Side-chain requirements of a minibinder against Mytilus Toll-like receptor 4

The starting design was a helical minibinder of 64 residues, modelled against Toll-like receptor 4 from Mytilus. All structures and binding outcomes described here were computed, and none was measured.

Target sequence: MKGAYGYHRLETEDHYQFDAFVSYADSDRHFPKDEMVDYLEKQKNFRLCIHHRDFIAGFGIAENITNAIHNSRKVVCVLSEDFLKSEWCLYEFNITLIEKTVARQGQDMIIMLRLGRINMKNIPTEIMYILKEDTYIEYPENEEDRGIFWEDLAESLAS

Starting design: MMSEEELINILANSAKLALKLARSREELEKVVKIFEKMAEKSLKDINPEAYEDFRKFLREALKK

Folding the sequences together gives this model.
Amino acid sequence: MKGAYGYHRLETEDHYQFDAFVSYADSDRHFPKDEMVDYLEKQKNFRLCIHHRDFIAGFGIAENITNAIHNSRKVVCVLSEDFLKSEWCLYEFNITLIEKTVARQGQDMIIMLRLGRINMKNIPTEIMYILKEDTYIEYPENEEDRGIFWEDLAESLAS
Amino acid sequence: MMSEEELINILANSAKLALKLARSREELEKVVKIFEKMAEKSLKDINPEAYEDFRKFLREALKK
Repeated sequence: MKGAYGYHRLETEDHYQFDAFVSYADSDRHFPKDEMVDYLEKQKNFRLCIHHRDFIAGFGIAENITNAIHNSRKVVCVLSEDFLKSEWCLYEFNITLIEKTVARQGQDMIIMLRLGRINMKNIPTEIMYILKEDTYIEYPENEEDRGIFWEDLAESLAS
Repeated sequence: MMSEEELINILANSAKLALKLARSREELEKVVKIFEKMAEKSLKDINPEAYEDFRKFLREALKK
């Protein structure tokens, strides 16, 4: 029963190299490289694609980004003020929207994670559209709520 | 759901950025191929004229 659906769509179910590509501004790099790797990879055994670790030197940045998104089951956007100012992050978001439309048949593959305070007036229309359709997961300022945050993120990744 | 106009705009804006940021002729050629493939999958069947116009834009950028 479960296999019948799967072998008609091998590319969409079992062939992703990564569970998530993590899109983040360079100034936020310690969050994915340290905290997300420690919890999601080491403790929860997810496979993450992280620019500073996983991009191949010598390949163009656009090629690396396109491949990362295509080969990842989900995309996690680490949304911050610096994310919104980053041409790279906005490019990654646009490529993710194309992938969602073209290859994922409009299915939700985007997880929005809010890191810190964001001026809502600075949010581009395409990102605001996603925020209105889905909730985001907020990284809490207090330590007591961080366990819940990580469980929520892991559940979103697993779904 | 992304409209046809939104898709065309996102493809164009993303291609312009990737072409601007290409650091070598080899990277530029790869960008053109990537975007031709994305446009073929997303736009060719719904708007063949826009697809061909986009391909021409990419090929002109490669000549420079």

The binder's first helix lay along a helical face of the target, with I10, L11, S14, L17, A18 and L21 spread over target E87, W88, Y91, N94 and I98. Binder K20 formed a salt bridge with target E87, and binder M2, in the N-terminal loop, touched target L97. From the second helix, E27, K30 and I34 met target G60, E63 and T66, while F35, M38 and K41 covered target Y91, I95, I98 and V102. Each candidate carried mutations in the binder and was compared with the template, the best design up to that point.

1. Swapped into the starting design, M38→A severely impaired predicted binding. The methionine had reached from the second helix to target I95 and I98, and with alanine no reliable bound arrangement emerged. A lone methyl group was probably too short to cover these nonpolar side chains.

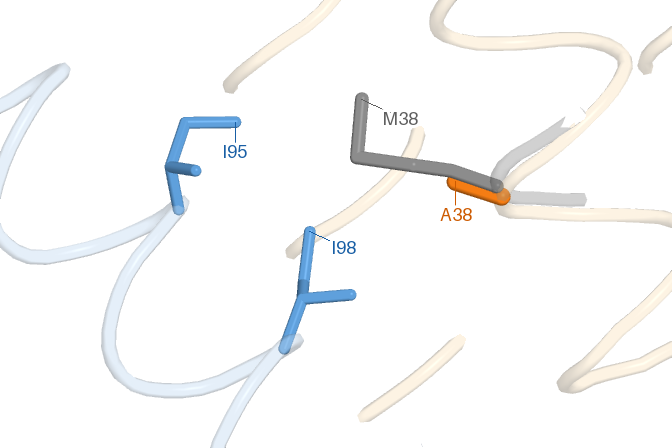
M38→A beside target I95 and I98, with the old side chain in gray, the new one in orange and target residues in blue. In every panel, a dashed line is a polar contact in that particular model; a bond that most other predictions lack is treated as absent in the text.

2. When introduced together, L11→I/P48→E improved predicted binding. Isoleucine preserved the first helix's contact with target I98, whereas position 48, in the third helix, made no lasting contact as either residue. Binder L7, I10 and L21 gained contacts with target V102, L97 and E87, respectively, and M38 lost target I95. The first helix may have settled more closely, although neither mutation could be credited alone. This candidate became the template.

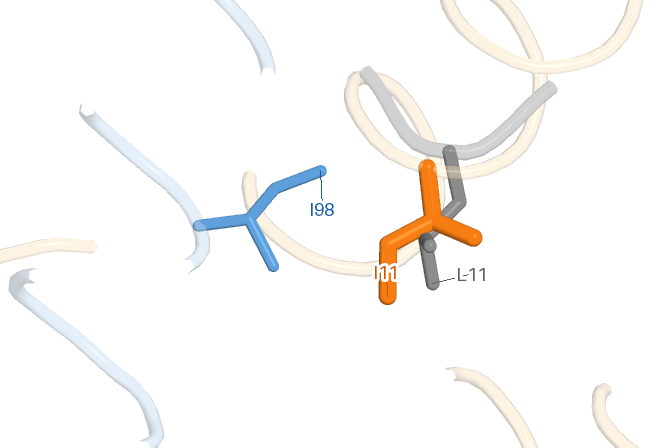
L11→I beside target I98.

3. For L21→I/S42→N, binding was expected to fall sharply. Binder L21 had rested against target E87 and W88, and S42 against target V102, but the candidate could not be placed with confidence. Isoleucine branches closer to the backbone than leucine, and asparagine brings a polar amide to a nonpolar patch. Either could have been responsible, and neither was kept.

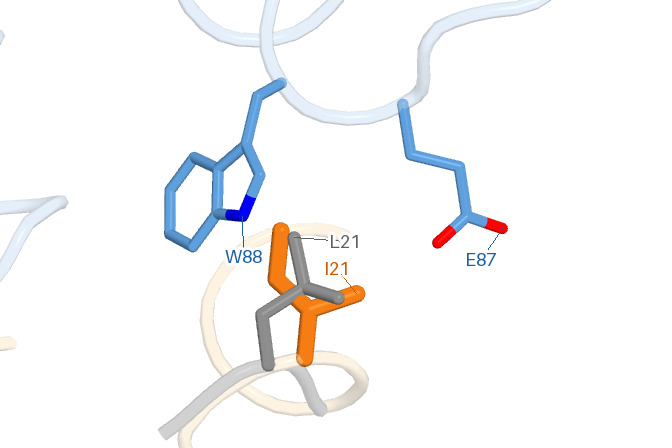
L21→I beside target E87 and W88.

4. The pair A22→S/S42→Y gave a predicted gain and was carried forward. Loop position 22 stayed clear of the target, while tyrosine took over the serine's contact with target V102, plausibly offering it more nonpolar surface. Binder M1, L17 and K20 added packing against target G106, L90 and E87, respectively, and F35 lost target I95. The two mutations were not tested separately.

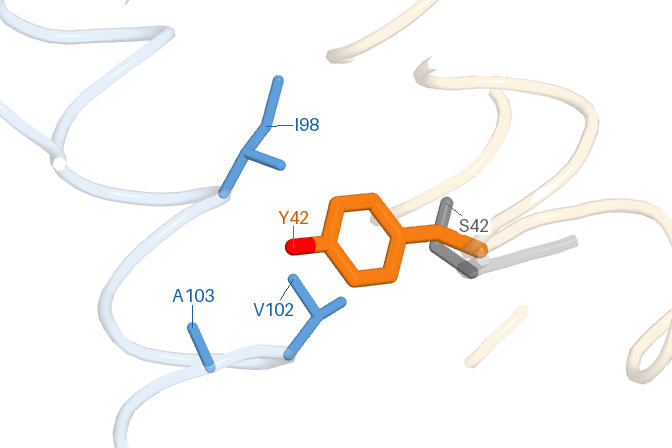
S42→Y beside target I98, V102 and A103.

5. With M38→V, modelled binding came out much weaker than for the template. Methionine had packed against target I98, but valine held no stable contact. Together with the alanine result, this suggested that the position needed reach as well as nonpolar character.

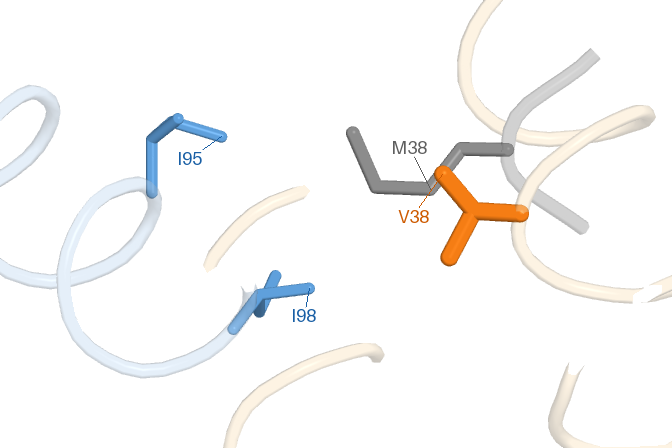
M38→V beside target I95 and I98.

6. The candidate I11→G/Y42→M was predicted to be a far looser binder. Glycine only grazed target I98, where isoleucine had packed, while methionine maintained the contact with target V102. Binder L7 gained target T101 and F35 regained target I95, but M1 lost target G106. Glycine removes nonpolar surface and tends to destabilize helices, making it the likelier cause, although the pairing left this unproven.

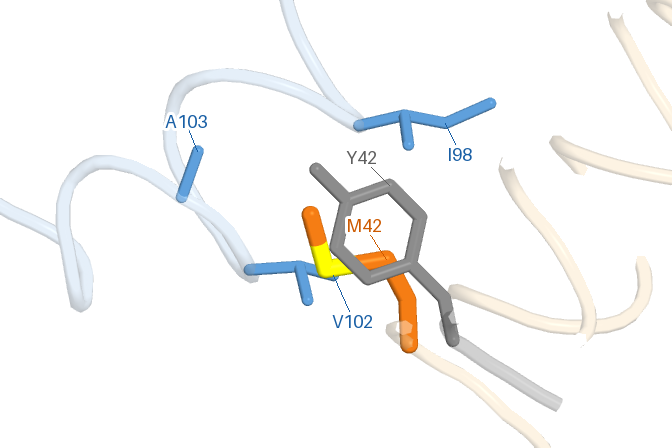
Y42→M beside target I98, V102 and A103.

7. Placed in the template, M2→L/M38→F impaired predicted binding. Leucine extended the N-terminal loop's contact from target L97 to T101 and Y129. Phenylalanine exchanged target I98 for T66 and I95, and binder Y42 came to touch I98. Broader contact thus brought no benefit. As with the smaller replacements at position 38, the contact from there to I98 was not retained, though a cost from L2 could not be excluded.

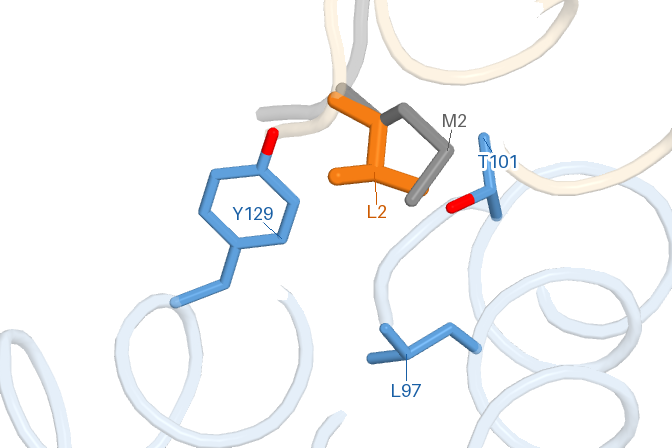
M2→L beside target L97, T101 and Y129.

8. On its own, E27→Y greatly reduced predicted binding. The glutamate, early in the second helix, had only brushed target G60 and I61, whereas tyrosine packed against G60. The contacts did not explain so large a loss, although a bulky neutral ring may have been a poor substitute for a flexible, charged side chain beside this target loop.

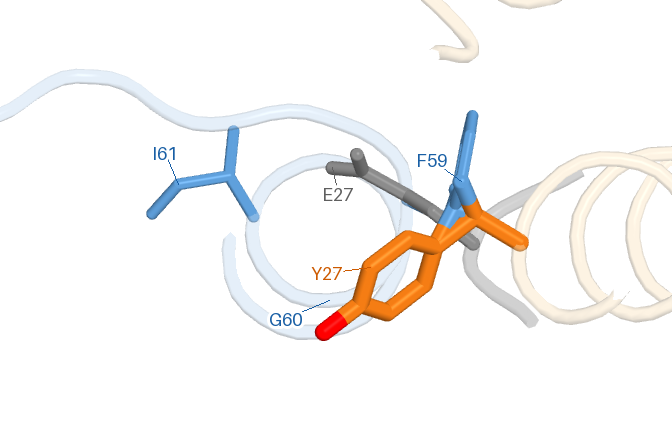
E27→Y beside target F59, G60 and I61.

9. For L28→K, the model expected binding to rise. Neither residue at this second-helix position engaged the target consistently, so direct contact did not account for the gain. An effect on the binder's own structure or charge was possible. The lysine was retained in the new template.

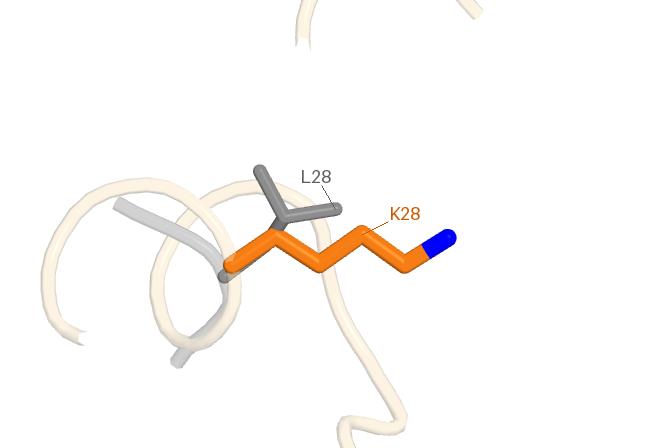
L28→K, with no target residue near enough to be drawn.

10. The mutation F35→N produced a large predicted loss. Phenylalanine had packed from the second helix against target Y91, while asparagine made no persistent contact, and a new contact between binder I10 and target E126 did not compensate. The small polar amide presumably could not replace one aromatic ring lying against another.

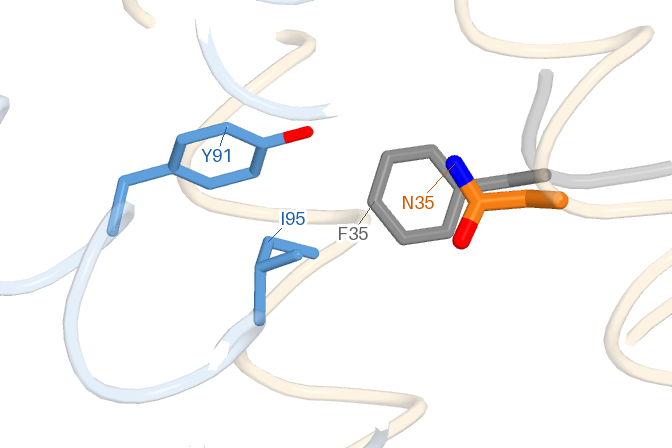
F35→N beside target Y91 and I95.

11. With V31→Q, computed binding was far weaker than for the template. Valine, in the second helix, had lightly touched target A62, and glutamine reached E63 and Y91 as well without packing firmly on any of them. Binder I34 lost target E63, while I10 gained target E126. The longer, polar side chain may have disturbed the seating of the helix.

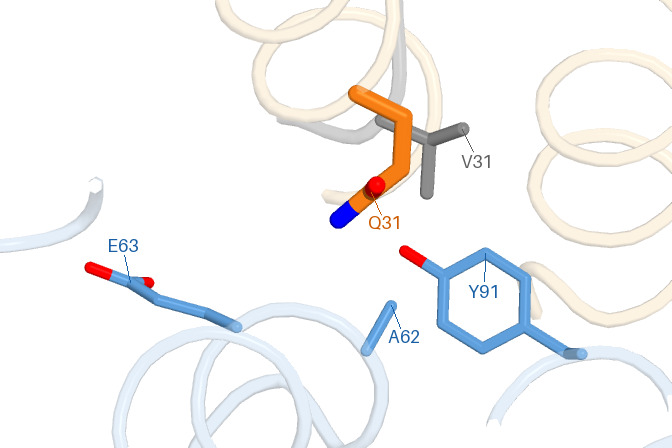
V31→Q beside target A62, E63 and Y91.

12. The L21→P candidate was predicted to bind much more loosely. Leucine had covered target E87 and W88, and with proline no dependable complex was obtained. Proline lacks both leucine's reach and a backbone amide hydrogen, so it may have removed packing and distorted the end of the first helix.

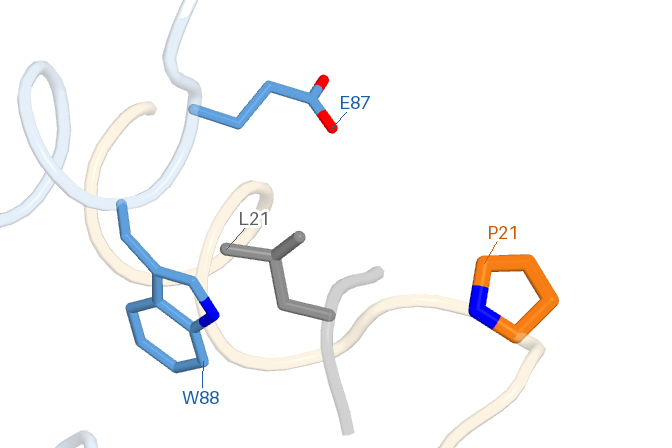
L21→P, laid onto the template's pose, beside target E87 and W88.

13. Swapped into the template, K20→S/E27→D strongly impaired predicted binding. Serine gave up the salt bridge to target E87, and aspartate lost the glutamate's glancing contacts with target G58, G60 and I61. The missing charge pair offered a ready explanation, but the shortened acid could also have contributed.

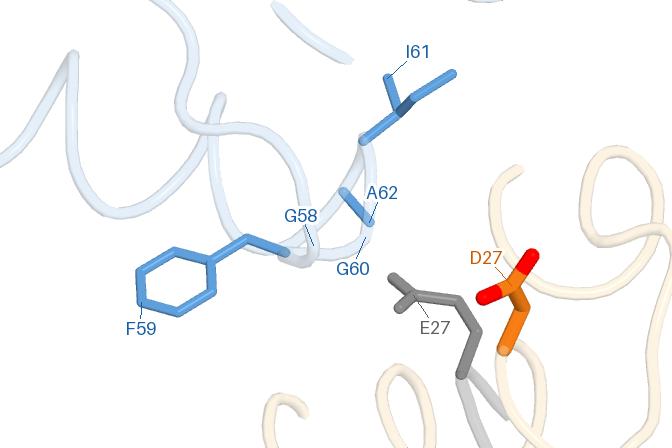
E27→D beside target G58, F59, G60, I61 and A62.

14. When introduced into this binder, M2→F/F35→I caused a steep drop in predicted binding. Binder M2 had contacted target L97 and F35 had contacted target Y91, but the candidate's position on the target was uncertain. The result agreed with a need for an aromatic ring at position 35, as the asparagine variant had suggested, without ruling out harm from F2.

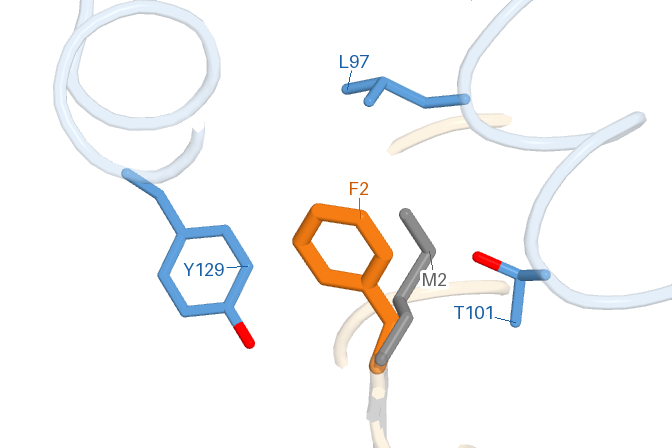
M2→F beside target L97, T101 and Y129.

15. For E27→M, binding was expected to fall. Methionine did not sustain the glutamate's faint contacts with target G58, G60 and I61. Since tyrosine and methionine had each been unfavorable alone, and aspartate in a pair, glutamate's combination of length and charge may have mattered, though its sparse contacts did not show why.

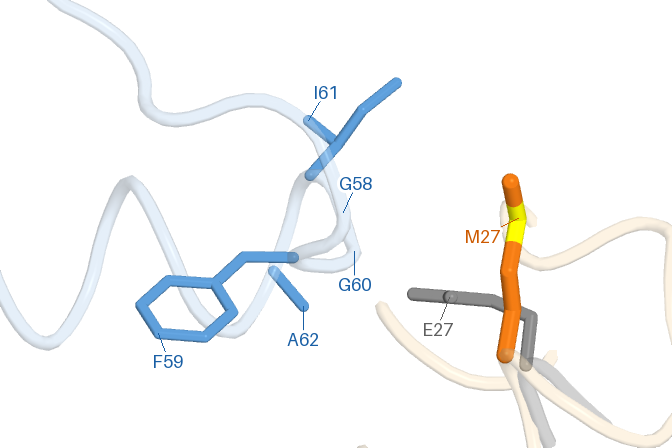
E27→M beside target G58, F59, G60, I61 and A62.

16. The pair I10→Q/S24→I was neutral in the prediction, and the template was left unchanged. Isoleucine at position 10 had packed against target N94, L97 and I98. Glutamine lost L97 but kept the others and formed a hydrogen bond to N94, perhaps offsetting the loss. Loop position 24 remained away from the target, and binder F35 regained target I95.

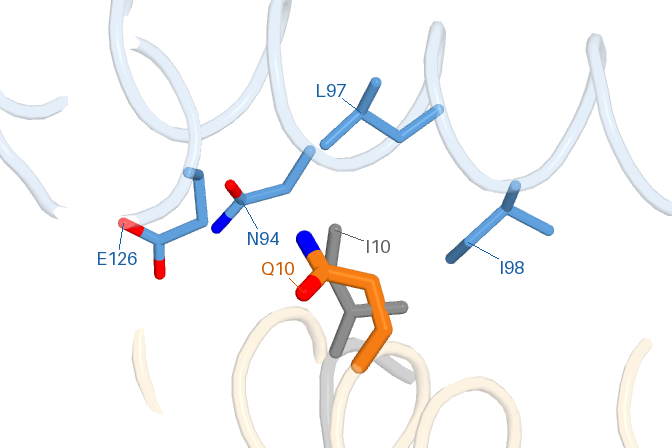
I10→Q beside target N94, L97, I98 and E126.

The best design overall was candidate 9, which combined L11→I/A22→S/L28→K/S42→Y/P48→E. It had a confidently modelled interface and was predicted to bind far better than the starting design.

Final design: MMSEEELINIIANSAKLALKLSRSREEKEKVVKIFEKMAEKYLKDINEEAYEDFRKFLREALKK

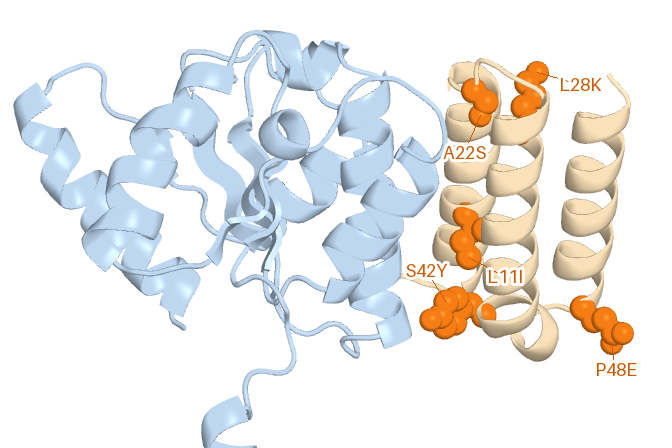
The final complex, with the target in pale blue, the binder in pale orange and side chains that differ from the start as orange spheres.

Taken together, the predictions favored nonpolar coverage of the target's helical face, particularly Y91 and I98. Target Y91 was met by binder S14, L17, A18 and F35, with the aromatic ring at position 35 preferred over the replacements tried. Target I98 was surrounded by binder L7, I10, I11 and M38, where the long, flexible methionine fared better than shorter or aromatic alternatives. At one end of this face, the favored design placed leucine at binder position 21 against target W88 and lysine at position 20 opposite target E87. At the other, it placed tyrosine at position 42 against target V102, although the evidence for this tyrosine and for K20 came only from paired mutations.

Near the target's G58 to E63 segment, the predictions favored glutamate at binder position 27 and the compact valine at position 31, despite their light contacts. Lysine was preferred to leucine at position 28, away from the interface, and position 10 appeared to tolerate a polar residue able to hydrogen-bond to target N94. The predictions argued against shortening the main nonpolar side chains, putting polar amides at positions 31 or 35, and introducing proline or, probably, glycine into the first helix.